User: My starting design is a nanobody against a putative methyltransferase from Clostridiaceae.

Target: MDKITLLKMIYEKESAVNQVDDQNISLEDLISGDRKLRKLISDLQSEQLVQYTNSKITLTNMGKYLAKIL

Starting nanobody: QVQLQESGGGLVQAGGSLRLSCAASGGSISNAVLAWFRQAPGKAREFAAGISPSGDDIDYEDSVKGRFTISRDNAKNTMYLQMNSLKPEDTAVYYCAAIYVYYSRSTGEWDLDIYWGKGTQVTVSS

How does it sit on the target?

Reply: Every structure and outcome here is computed, and none rests on a binding measurement. Numbering runs sequentially along each chain, with no antibody scheme.

The nanobody's CDR2 makes backbone hydrogen bonds with target Y65, while its V33, F37, F47 and I99 cover the helical face bearing target M62, Y65, L66 and I69. CDR3 also reaches the target's N-terminus and its E47 to L49 stretch. Binder D59, E109 and D111 form salt bridges with target K68, K36 and K3, respectively. Each design is compared with the incumbent, the best so far.

User: Binder D57 has a backbone hydrogen bond with target Y65 and rests on I69, while binder I58 grazes Y65. Does D57->L/I58->E leave binding intact?

Reply: No, it is predicted to impair binding, so the start remains the incumbent. Both positions keep their contacts, and binder E61 gains a hydrogen bond to target N61. The contacts do not explain the loss.

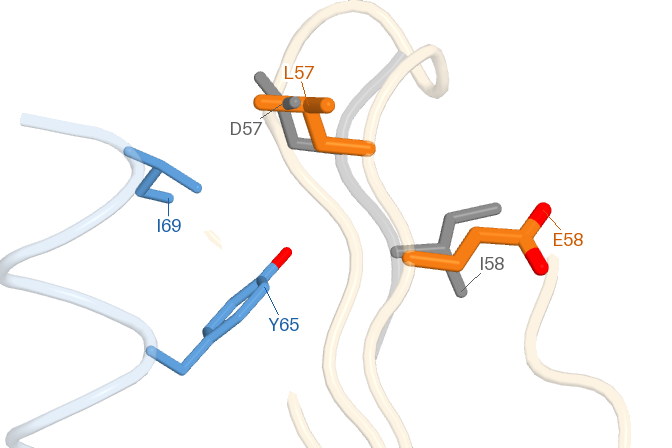
D57->L/I58->E beside target Y65 and I69, with old side chains gray, new ones orange and target residues blue. Only one of the repeated predictions is pictured each time, with dashes for its possible hydrogen bonds; only those that persist from model to model count as bonds in the text.

User: Binder P53 has no stable contact with the target. Give a verdict on P53->R: tighter, looser or the same?

Reply: Looser in the prediction, so P53 stays. The arginine only brushes target L70. Proline may help shape CDR2, a benefit that so light a contact would not replace.

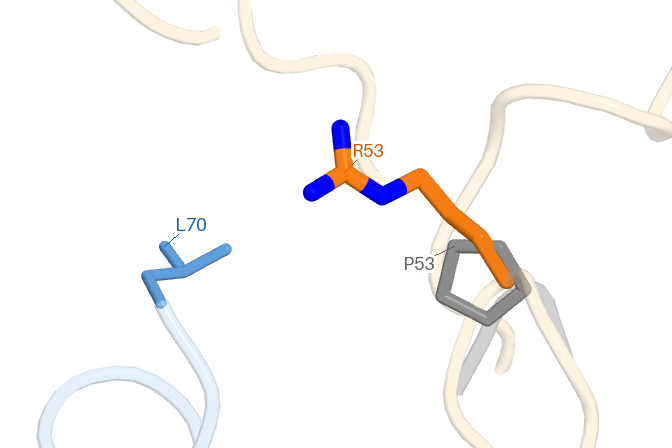
P53->R near target L70.

User: Binder V33 lies against target L66 and I69, and binder I114 against target E47. Can you tell me whether V33->I/I114->T improves or worsens binding?

Reply: Neither; the prediction looks neutral, and the incumbent stands. I33 extends its packing to target L70, while T114 has no lasting contact. A gain and a loss may cancel.

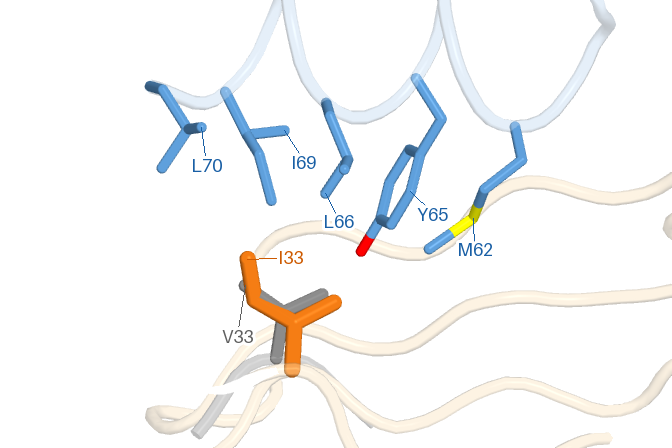
V33->I among target M62, Y65, L66, I69 and L70.

User: Binder I51 has a backbone hydrogen bond with target Y65, and binder E109 touches target D2 and pairs with K36. Would I51->G/E109->P make binding worse or better?

Reply: Worse, as modelled, and the pair is dropped. G51 keeps the hydrogen bond and P109 still meets D2, but the salt bridge disappears. Packing of binder V33 on target L66 and binder F47 on target M62 goes too. Lost charge pairing and altered loop flexibility could both contribute.

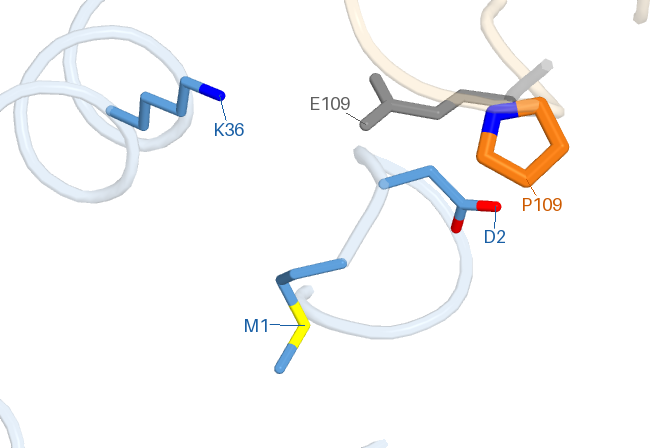
E109->P beside target M1, D2 and K36.

User: Binder V33 sits on target L66 and I69, while binder G108 has no regular target partner. Is the V33->I/G108->R design predicted to bind more strongly?

Reply: Yes, it is predicted to bind more strongly and becomes the incumbent. I33 rests on I69, and R108 still has no partner. The framework seems to resettle: binder F37 gains target N61 and Y65, and binder R45 makes a backbone hydrogen bond with N61, while binder F47 leaves N61 and M62. That shift may help, but neither change can be credited alone.

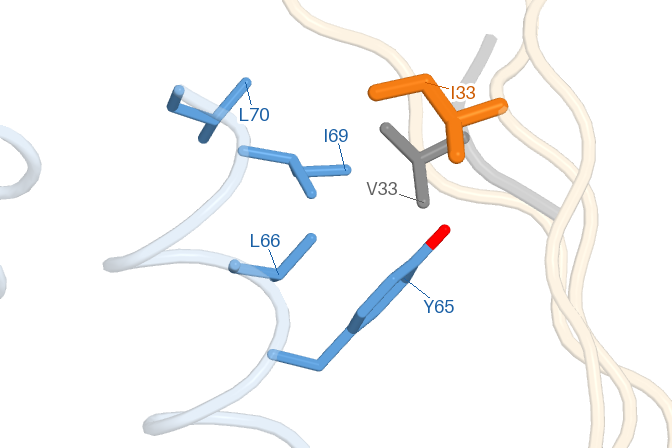
V33->I near target Y65, L66, I69 and L70.

User: Binder G50 grazes target Y65, and binder D113 sits near the similarly charged target E47. Pick the word for binding with G50->D/D113->T: stronger or weaker?

Reply: Weaker, by prediction, so neither is kept. D50 packs against Y65 and hydrogen-bonds to it, and T113 removes the charge repulsion, though binder F37 loses target N61. The cost of burying a carboxylate beside a hydrophobic helix face may outweigh the gains.

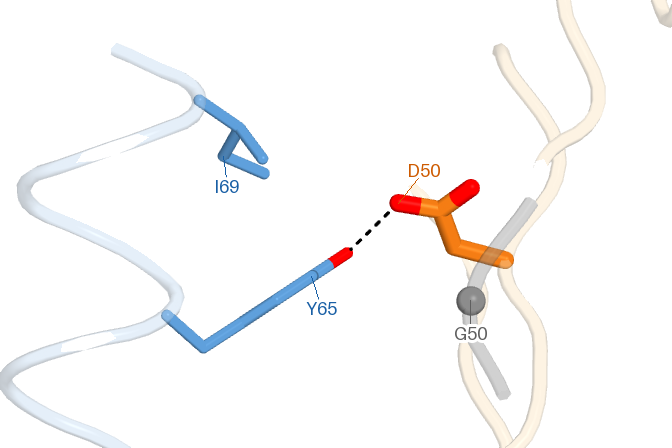
G50->D beside target Y65 and I69.

User: Binder I51 now only skims target Y65, and binder V101 leans on target L70. Does I51->A/V101->M leave binding intact?

Reply: No, predicted binding is severely impaired, and the incumbent holds. A51 makes a backbone hydrogen bond with Y65, and M101 meets target I4 in place of L70. Binder L112 moves from target L49 to L70, suggesting that the longer methionine rearranges CDR3, although its effect is not isolated.

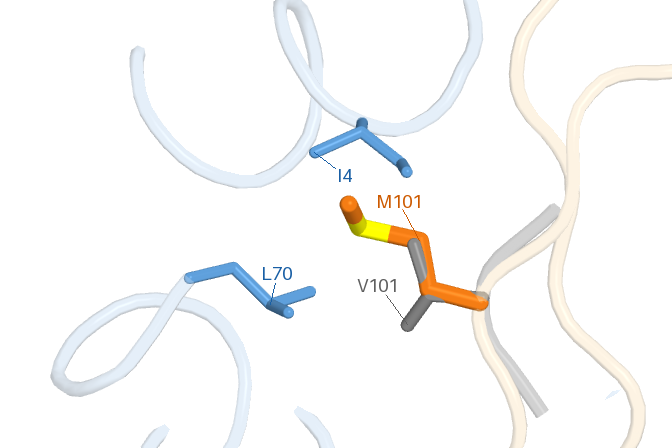
V101->M with target I4 and L70.

User: Binder D111 forms a salt bridge with target K3. Your verdict on D111->E: tighter, looser or the same?

Reply: Looser, as computed, so D111 stays. E111 keeps the bridge, but binder L112 loses target L49 and binder F37 loses target Y65. With the charge unchanged, the extra methylene probably nudges the surrounding interface out of register.

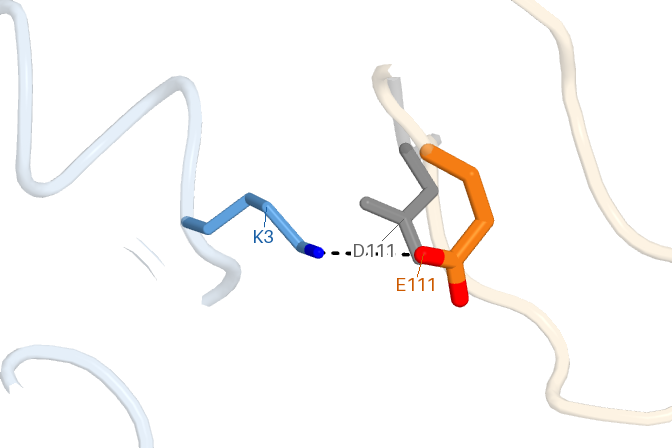
D111->E beside target K3.

User: Binder I51 skims target Y65, and binder I99 lies on target M62 and L66. Does I51->L/I99->P improve or worsen binding?

Reply: It worsens predicted binding greatly and is discarded. No reliable bound arrangement emerges, so new contacts cannot be read. Proline restricts the backbone and lacks an amide hydrogen, which might distort the base of CDR3, but L51 may also contribute.

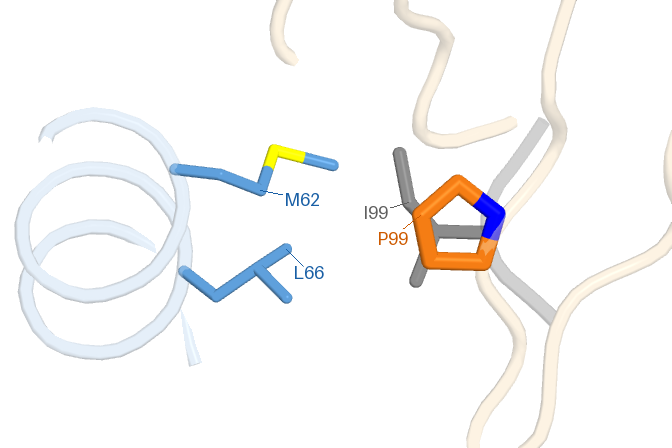
I99->P with target M62 and L66.

User: Binder D111 pairs with target K3, and binder L112 rests on target L49. Hypothetically, would D111->E/L112->M make binding worse or better?

Reply: Far worse in the prediction, leaving the incumbent in place. E111 loses the salt bridge and only brushes target K3 and I4. M112 keeps L49 and adds a backbone hydrogen bond with K3. Since D111->E alone costs less, the methionine probably compounds the disturbance.

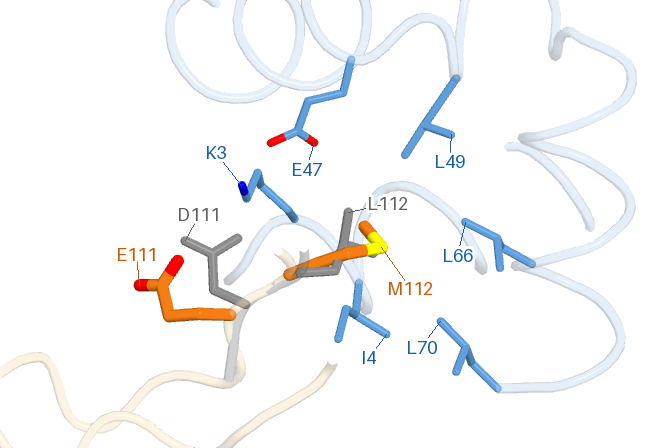
D111->E/L112->M among target K3, I4, E47, L49, L66 and L70.

User: In the incumbent, binder I114 contacts target L49 and M62. Is the I114->M design expected to bind more strongly?

Reply: Yes, stronger binding is predicted, and this is the new incumbent. M114 lies against target E47. Binder I33, A35 and F47 gain target L66, M62 and N61, respectively, while the contacts gained earlier by binder F37 and R45 lapse. A flexible, unbranched side chain may let the nanobody settle better on the helix.

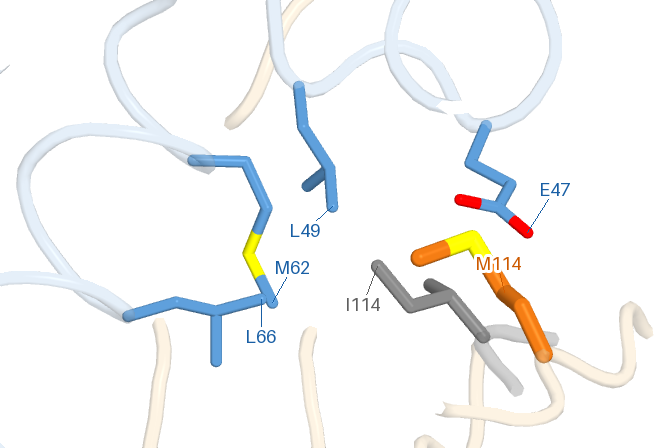
I114->M among target E47, L49, M62 and L66.

User: Binder D59 touches target Y65 and pairs with K68, and binder I99 sits on target M62. Pick the word for binding with D59->Y/I99->V: stronger or weaker?

Reply: Stronger, as modelled, and both changes join the incumbent. Y59 gives up the salt bridge, stays against Y65 and hydrogen-bonds to target N61. V99 only grazes M62 and L66. An aromatic ring with a polar tip plausibly suits this site, though the two changes are not separated.

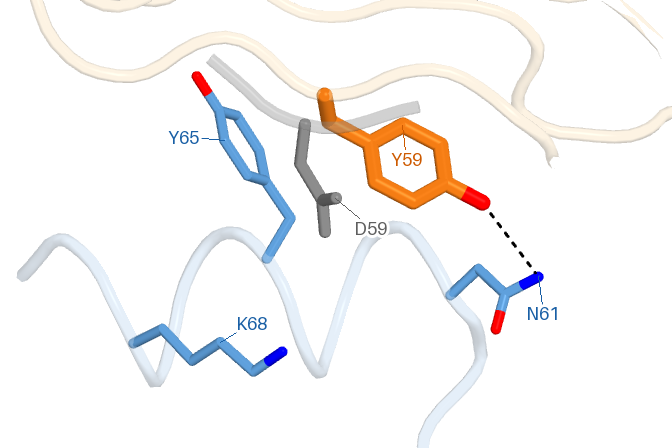
D59->Y beside target N61, Y65 and K68.

User: Binder G50 makes only glancing contact with target Y65. Does G50->I leave binding intact?

Reply: Yes, predicted binding is essentially untouched, and the incumbent keeps G50. I50 fits against target M62, Y65, L66 and I69, but binder I51, S52 and D57 lose their backbone hydrogen bonds with Y65. The added packing seems merely to offset them.

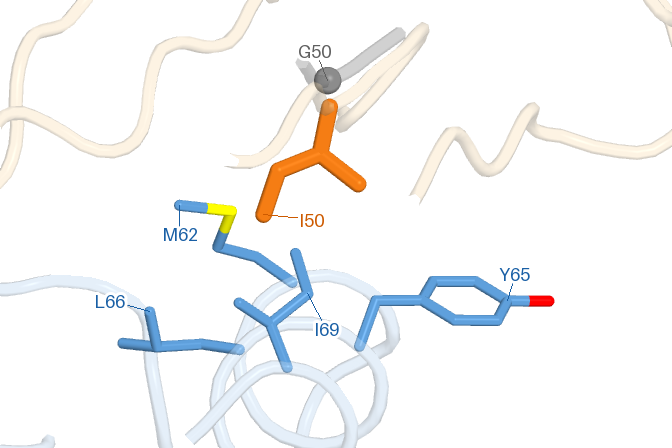
G50->I among target M62, Y65, L66 and I69.

User: Binder G50 grazes target Y65, while binder Y59 rests on it and hydrogen-bonds to target N61. Give a verdict on G50->D/Y59->H: tighter, looser or the same?

Reply: Much looser, by prediction, so both are dropped. The complex is too uncertain to assign contacts. Both designs carrying D50 fare poorly, consistent with a penalty for buried charge, but neither isolates it, and histidine may also fall short of N61.

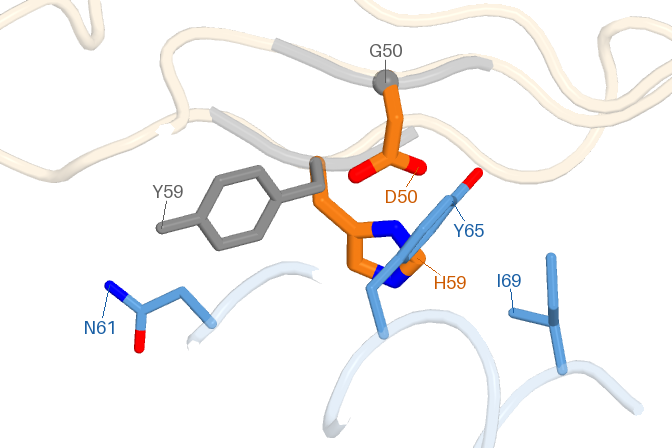
G50->D/Y59->H laid onto the earlier design's pose, with target N61, Y65 and I69.

User: Binder V99 brushes target M62 and L66, and binder E109 touches target D2 and pairs with K36. Can you tell me whether V99->Q/E109->Q improves or worsens binding?

Reply: It worsens computed binding, and the incumbent stands. Q99 meets L66 and Q109 keeps D2, but the salt bridge is gone, and binder L112 shifts from target L49 to K3 and I4. The missing charge or a polar amide on a hydrophobic patch could be responsible.

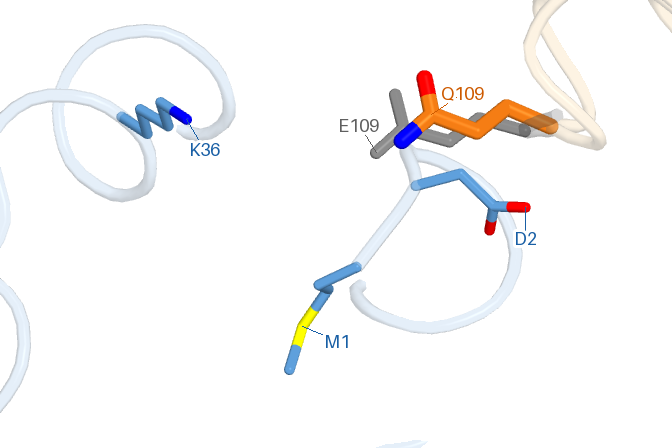
E109->Q beside target M1, D2 and K36.

User: Binder D57 has its backbone hydrogen bond with target Y65 and lies on I69, while binder V99 skims target M62 and L66. Would D57->N/V99->G make binding worse or better?

Reply: Far worse, as predicted, and neither is kept. With no dependable placement on the target, contacts offer no explanation. Glycine might loosen the base of CDR3, and the charge of D57 might matter too.

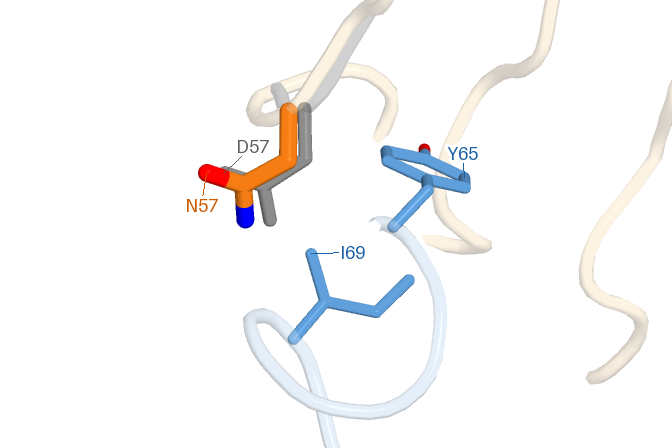
D57->N with target Y65 and I69.

User: Binder I51 has a backbone hydrogen bond with target Y65. Is the I51->D design predicted to bind more strongly?

Reply: No, predicted binding appears comparable, so I51 stays. D51 only grazes Y65, and binder M114 gains target M62. This position probably tolerates the change because it meets the target mainly through its backbone.

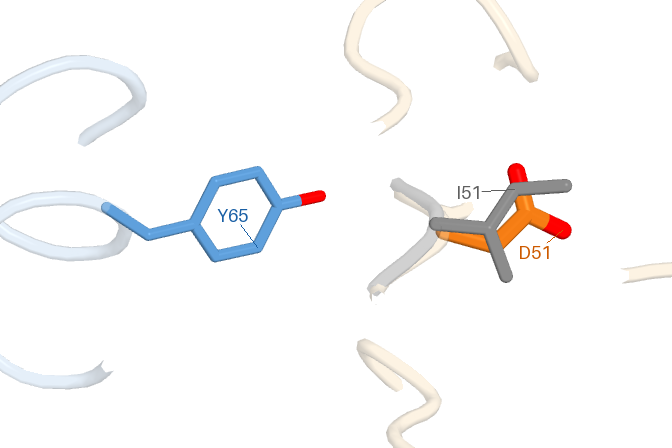
I51->D beside target Y65.

User: Which design is best overall, and what does this target want from a binder?

Reply: The best carries V33->I/D59->Y/I99->V/G108->R/I114->M. Its predicted binding is far better than the start's, and its interface is modelled with confidence.

Final nanobody: QVQLQESGGGLVQAGGSLRLSCAASGGSISNAILAWFRQAPGKAREFAAGISPSGDDIYYEDSVKGRFTISRDNAKNTMYLQMNSLKPEDTAVYYCAAVYVYYSRSTREWDLDMYWGKGTQVTVSS

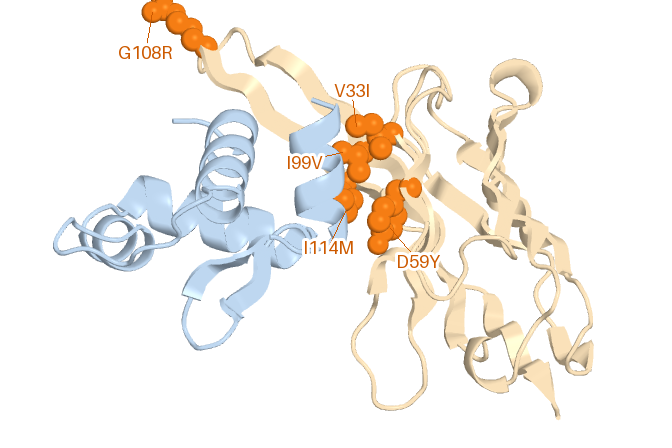
The whole final complex, with the target pale blue, the binder pale orange and side chains that differ from the start as orange spheres.

The predictions favor hydrophobic cover for target M62, Y65, L66 and I69, supplied by binder I33, A35, F37 and F47. Binder I51, S52 and D57 add backbone hydrogen bonds with Y65, and binder Y59 offers a ring for Y65 and a hydrogen bond for target N61.

In CDR3, they favor glutamate at 109 for target K36 and the shorter aspartate at 111 for target K3. Nonpolar side chains surround these: binder V101 and W110 on target I4, binder L112 on target L49, and binder M114 and W116 along target E47 and Q48. Only M114 shows its benefit alone; I33, R108, Y59 and V99 arrive in pairs. Isoleucine at binder 50 and aspartate at 51 are tolerated without gain.

The predictions argue directly against arginine at binder 53 and glutamate at 111. From paired changes, and so less certainly, they disfavor aspartate at 50, methionine at 101 or 112, removing the acid at 57 or 109, and proline, glycine or glutamine at 99, where a branched hydrophobic side chain appears the safer choice.